Mutating a nanobody against an Acinetobacter baumannii DUF2280 protein

The target was a DUF2280 domain-containing protein from Acinetobacter baumannii, possibly one domain of it: MARLNKRVKLYIVRSLATYETPSETARGVQEEFGITVTKQQCEAYDPTKKTGQDLSEEFKTEFYRVRKEMNDNLRANPIANIAYRLKRL

The starting nanobody, numbered sequentially like the target, was: QVQLQESGGGLVQAGGSLRLSCAASERPLFLGRIGWFRQAPGREREFLAQINSLADTTYYAESVKDRTTISRDNAKNTVYLEMNNLNADDTGIYFCAAASGLRGRRREDYDYWGQGTQVTVSS

All structures and effects on binding described here came from computer prediction, not from experiments.

We begin with Gly101→Pro, which was predicted to bind far better. Glycine, in CDR3, had no lasting contact with the target. Proline grazed the target's Thr18, Met70 and Tyr84, and the nanobody shifted its pose. Such light contacts hardly explained the gain, so proline may also have stiffened the loop in a useful shape. This mutant became the reference.

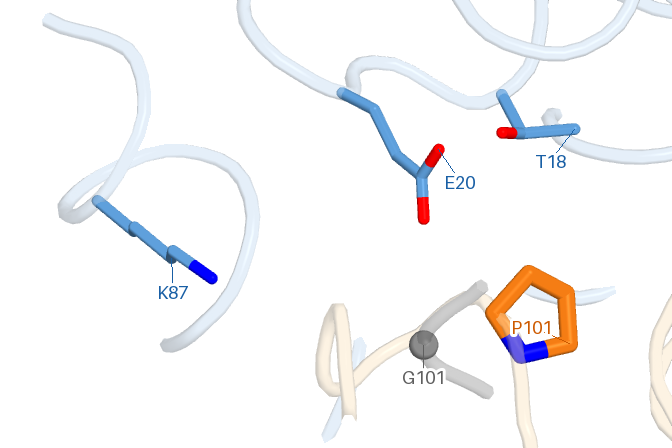
Gly101→Pro near target Thr18, Glu20 and Lys87, with the old side chain gray, the new one orange and target residues blue. The close-ups each come from a single predicted structure, whose polar contacts are dashed; some don't hold up in repeat predictions, and the text doesn't count them.

Asp56→Pro, in CDR2, was disfavored by the calculation. Aspartate had formed a salt bridge with target Arg14, whereas proline offered only a backbone hydrogen bond to target Arg7. The nanobody's Pro28 gained a backbone hydrogen bond to target Asn73, but its Leu54 and Ala55 lost some packing. The missing charge probably mattered, and the reference stayed.

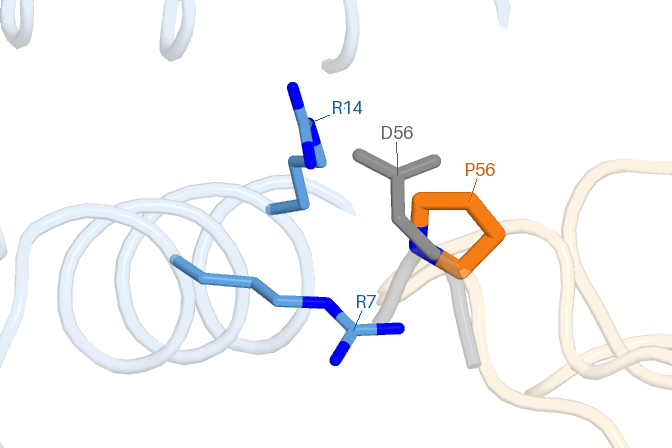
Asp56→Pro with target Arg7 and Arg14.

The pair Arg27→Tyr and Ala55→Val was predicted to be severely damaging. The model could no longer place the nanobody with confidence. Its Arg27, in CDR1, had made no steady contact, while Ala55 had nestled against the target's Tyr11, Glu32 and Phe33. A branched valine might have crowded that spot, although neither mutation was tried alone.

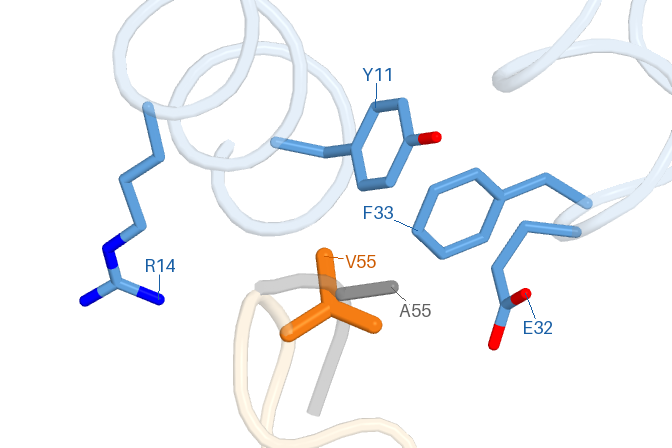
Ala55→Val with target Tyr11, Arg14, Glu32 and Phe33.

With Leu54→Thr, the nanobody was much less likely to bind, by the model. This CDR2 leucine had lain against the target's Tyr11, Arg14 and Thr18, with a backbone hydrogen bond to that arginine. No reliable pose emerged with threonine, which was presumably too short and polar to cover the same surface.

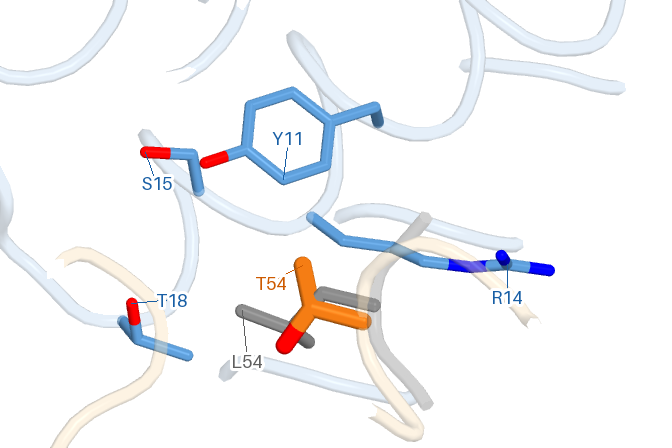
Leu54→Thr with target Tyr11, Arg14, Ser15 and Thr18.

Arg27→Lys was predicted to be tolerated, with essentially no change. Lysine kept the positive charge and rested against target Ala76, where arginine had found no regular partner. The added contact brought no evident benefit, so the reference kept its arginine.

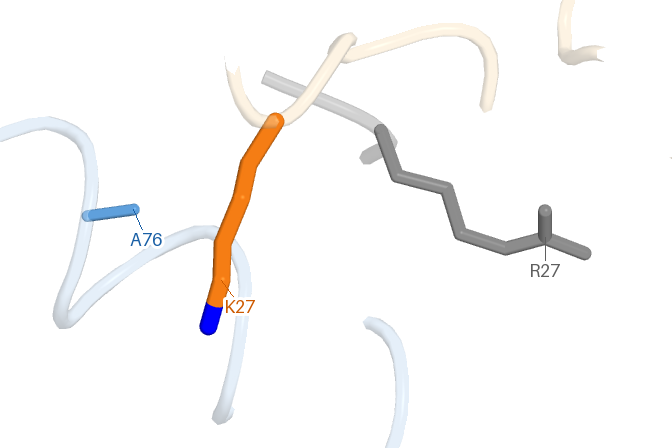
Arg27→Lys beside target Ala76, with the old binder laid onto the new pose.

The calculation favored the next mutant, Ser53→Leu. Serine, in CDR2, had only brushed target Arg14, and leucine made no steady contact at all. Over in CDR3, however, the nanobody's Arg105 gained a salt bridge with target Glu24 and packing against target Glu31. The benefit seemed indirect, perhaps arising from how the loops settled. Leu53 joined Pro101 in the new reference.

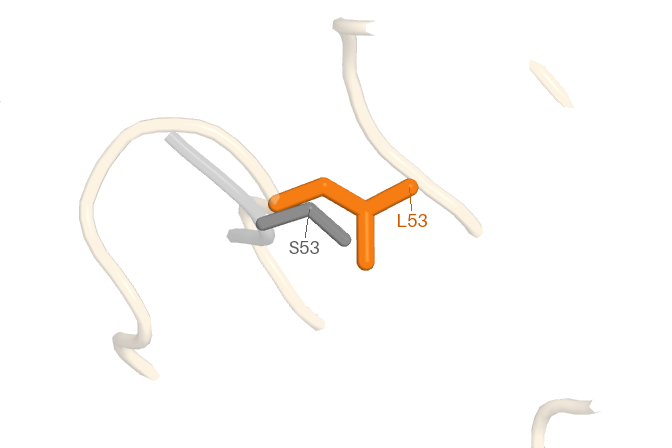
Ser53→Leu, with no target residue close enough to be drawn.

Leu31→Asn together with Leu102→Ser was predicted to bind far worse. In CDR1, Leu31 had packed against target Glu69 and Met70, and asparagine met target Thr18 instead. In CDR3, Leu102 had covered the target's Met70, Ala80 and Tyr84, whereas serine hydrogen-bonded to target Glu20 and lay against target Glu24.

The pose moved, and although the nanobody's Arg33 gained a salt bridge with target Glu32, its Arg105 lost the one with target Glu24. New polar contacts apparently could not replace the hydrophobic packing, but the blame could not be divided between the mutations.

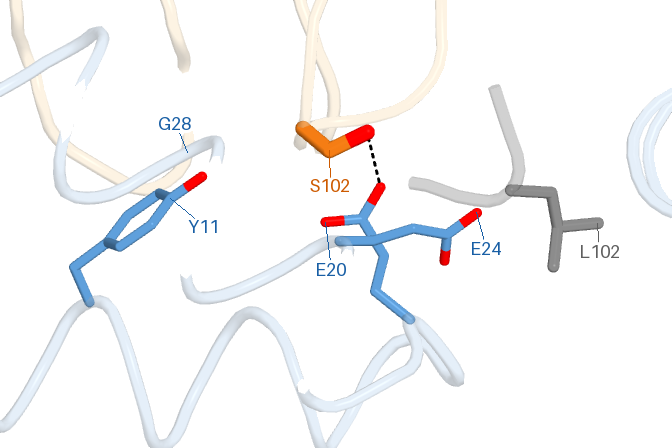
Leu102→Ser with target Tyr11, Glu20, Glu24 and Gly28, the old binder laid onto the new pose.

The model judged Leu54→Arg with Arg105→Lys less likely to bind. Arg54 preserved leucine's contacts, adding hydrogen bonds to target Ser15 and Thr18 and a salt bridge with target Glu20. But Lys105 held nothing steadily, where arginine had paired with target Glu24 and Glu31, and the nanobody's Thr57 came off target Phe33. Those losses may have outweighed the gains, or confining a charge at position 54 may itself have been costly.

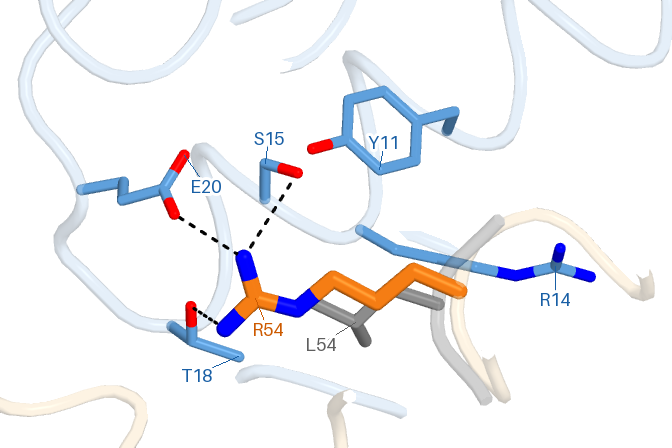
Leu54→Arg with target Tyr11, Arg14, Ser15, Thr18 and Glu20.

Asn52→Gln, in CDR2, was predicted to bind worse. Asparagine had both touched and hydrogen-bonded to target Glu32. Glutamine kept only the touch, and the nanobody's Arg105 stopped packing on target Glu31. The amide group was the same, so one extra methylene probably carried it out of hydrogen-bonding position.

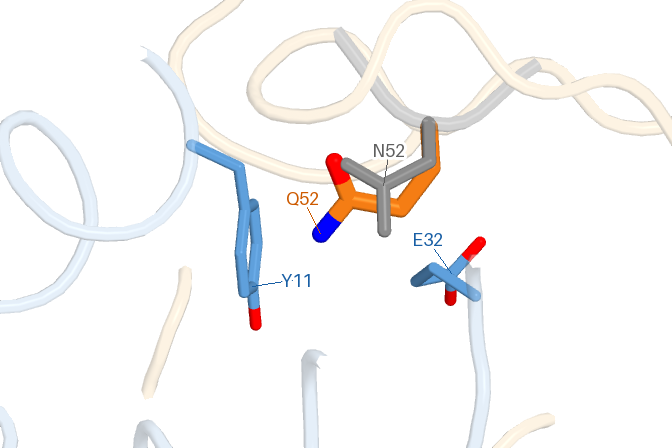
Asn52→Gln with target Tyr11 and Glu32.

In CDR1, Pro28→Thr combined with Leu29→Lys was predicted to be advantageous. Neither old residue had a steady contact in the reference. Thr28 now skimmed target Asn73 and Ala76, while Lys29 packed against target Glu69 and made a backbone hydrogen bond to target Asn73. Removing proline may have freed the loop, and lysine may have suited the acidic neighborhood, but their contributions were not separated. Both were carried into the new reference.

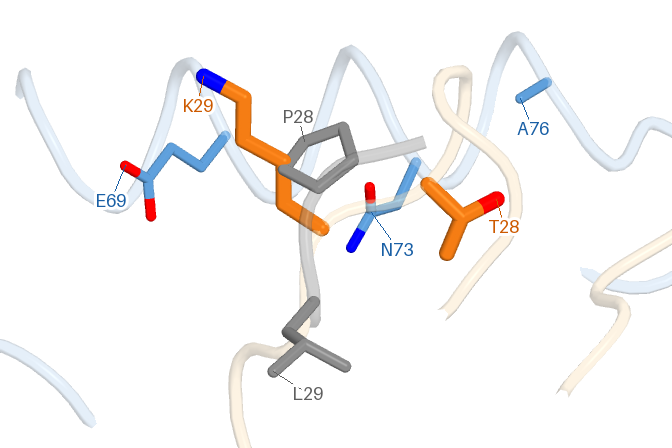
Leu29→Lys and Pro28→Thr with target Glu69, Asn73 and Ala76, the old binder laid onto the new pose.

Leu31→Thr was strongly disfavored by the calculation. Leucine had been seated against the target's Thr18, Glu69 and Met70, while threonine only grazed the target at Thr18, Met70 and Asn73. As with asparagine earlier, a smaller polar side chain seemed unable to fill this space, and here no second mutation clouded the result.

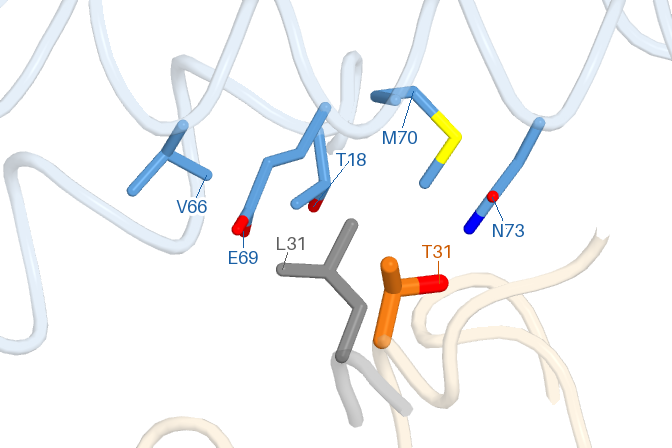
Leu31→Thr with target Thr18, Val66, Glu69, Met70 and Asn73.

For Leu102→Met, predicted binding was about the same. Leucine's packing on target Tyr84 gave way to light touches on the target's Thr18, Glu20, Glu24, Met70 and Lys87. A flexible hydrophobic residue of similar size was apparently an adequate substitute, but the reference retained leucine.

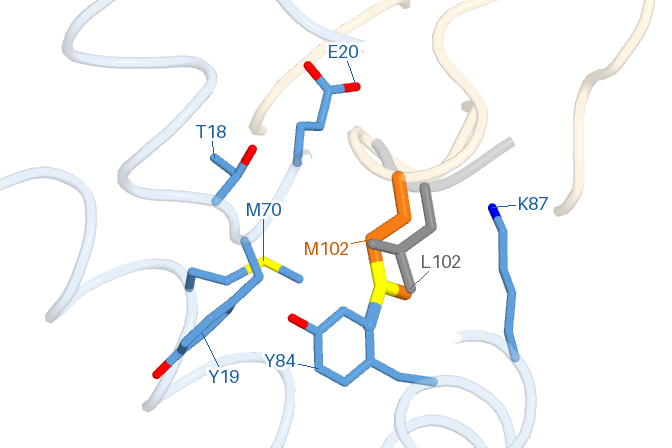
Leu102→Met with target Thr18, Tyr19, Glu20, Met70, Tyr84 and Lys87.

Combining Leu54→Asp with Arg105→Asn left the nanobody far less likely to bind, by the model. Aspartate stayed against target Tyr11 and Arg14 but no longer packed on target Thr18. Arg105 had by now formed a salt bridge with target Glu20, hydrogen-bonded to the backbone of target Glu24 and leaned on target Glu31. Asparagine kept just a faint touch on that last residue, and the nanobody's Thr57 again left target Phe33. Both replacements were shorter, and either could have done the harm.

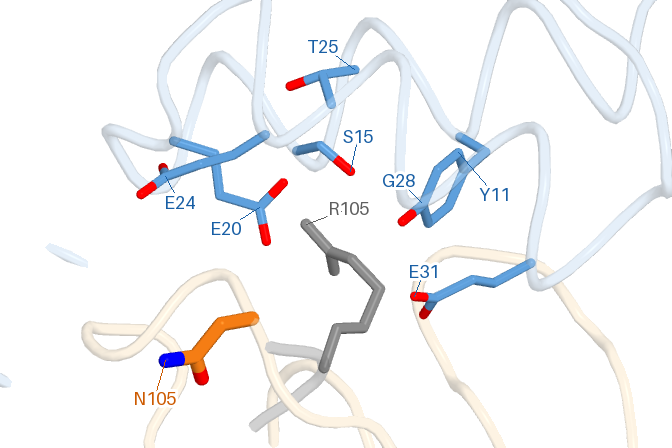
Arg105→Asn with target Tyr11, Ser15, Glu20, Glu24, Thr25, Gly28 and Glu31.

Asp56→Ser plus Leu102→Phe was predicted to be highly damaging. No trustworthy pose remained to inspect. Serine lacked the charge that had paired with target Arg14, and phenylalanine might have been too bulky beside target Tyr84. This double mutant could not distinguish those explanations.

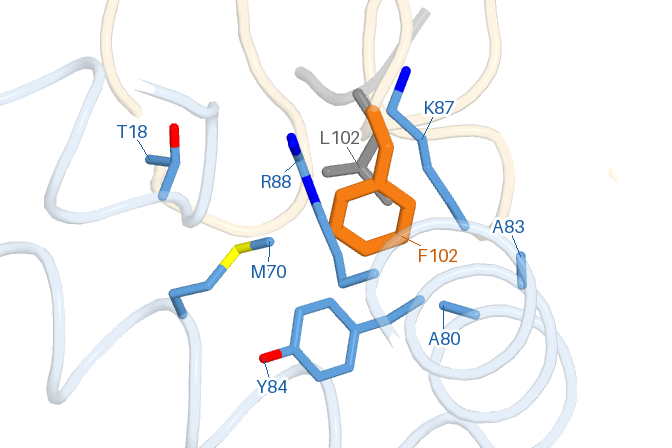
Leu102→Phe with target Thr18, Met70, Ala80, Ala83, Tyr84, Lys87 and Arg88.

The calculation weighed heavily against Thr28→Trp. Threonine had made only glancing contact with target Asn73 and Ala76, yet with tryptophan the model found no convincing pose. The old contacts explained little, though a large ring may not have fitted where the smaller proline and threonine had.

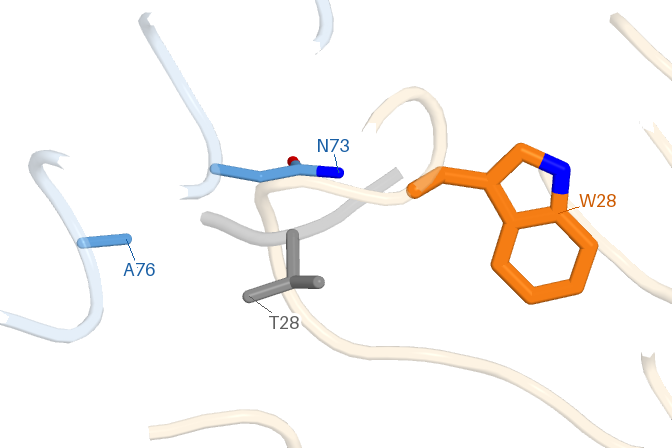
Thr28→Trp near target Asn73 and Ala76, with the mutant laid onto the earlier design's pose.

Leu31→Arg was predicted to bind much worse. Arginine might have paired with nearby target Glu69, but the model could not settle on a pose. Leucine had also covered target Thr18 and Met70. Taken with asparagine and threonine, this suggested that the site needed hydrophobic character and that length alone was not enough.

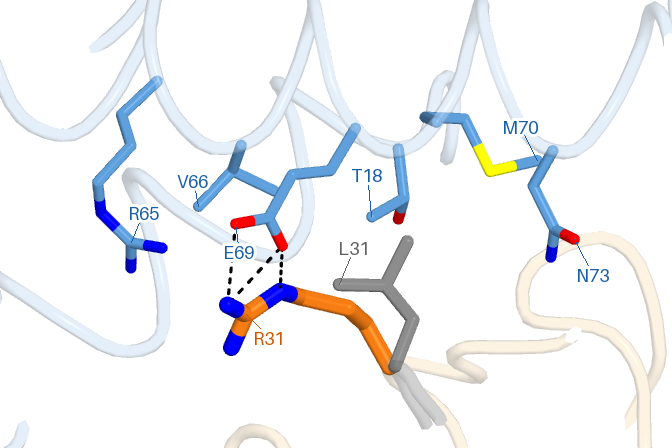
Leu31→Arg with target Thr18, Arg65, Val66, Glu69, Met70 and Asn73.

Asp56→Asn made binding far less likely in the model. Asparagine kept the backbone hydrogen bond to target Arg7 but lost the salt bridge with target Arg14. The pose shifted, and the nanobody's Pro101 no longer packed on target Thr18. Because the two side chains are nearly identical in shape, this pointed to the negative charge, which proline and serine had also lacked.

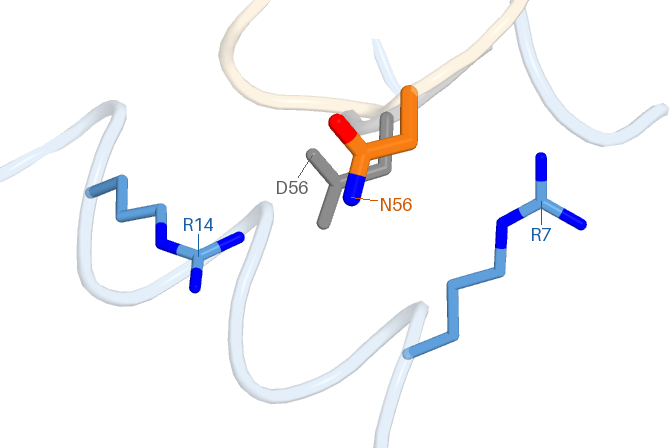
Asp56→Asn with target Arg7 and Arg14.

The best design overall was therefore the reference carrying Pro28→Thr, Leu29→Lys, Ser53→Leu and Gly101→Pro. It was predicted to bind far better than the starting nanobody, with a confidently modelled interface.

Its sequence was: QVQLQESGGGLVQAGGSLRLSCAASERTKFLGRIGWFRQAPGREREFLAQINLLADTTYYAESVKDRTTISRDNAKNTVYLEMNNLNADDTGIYFCAAASPLRGRRREDYDYWGQGTQVTVSS

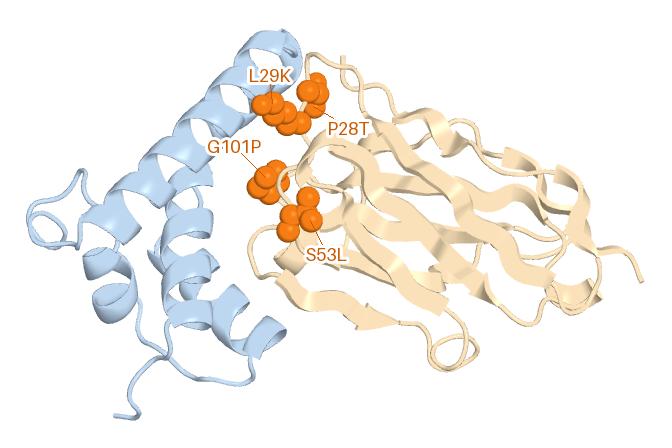
The whole final complex, with the target pale blue, the binder pale orange and side chains that differ from the start as orange spheres.

So what did this target want from a binder? In CDR2, the predictions favored a negative charge at 56 facing target Arg14, leucine at 54 against target Tyr11 and Thr18, and the short amide of Asn52 at target Glu32. Small Ala55 and Thr57 completed that patch beside target Phe33. In CDR1, they favored hydrophobic Leu31 against target Met70, with Thr28 and Lys29 together near target Asn73.

In CDR3, the predictions favored proline at 101 and accepted leucine or methionine at 102. Arginine at 105 appeared well suited to the target's acidic Glu20, Glu24 and Glu31, though it was never mutated alone. Leucine at 53 was also favored, despite making no steady contact.

The calculations argued against neutralizing position 56, lengthening 52, putting polar or charged residues at 31, using a short polar residue at 54, or placing a bulky ring at 28. Added contacts did not reliably improve predicted binding, especially when existing packing or salt bridges were lost along the way.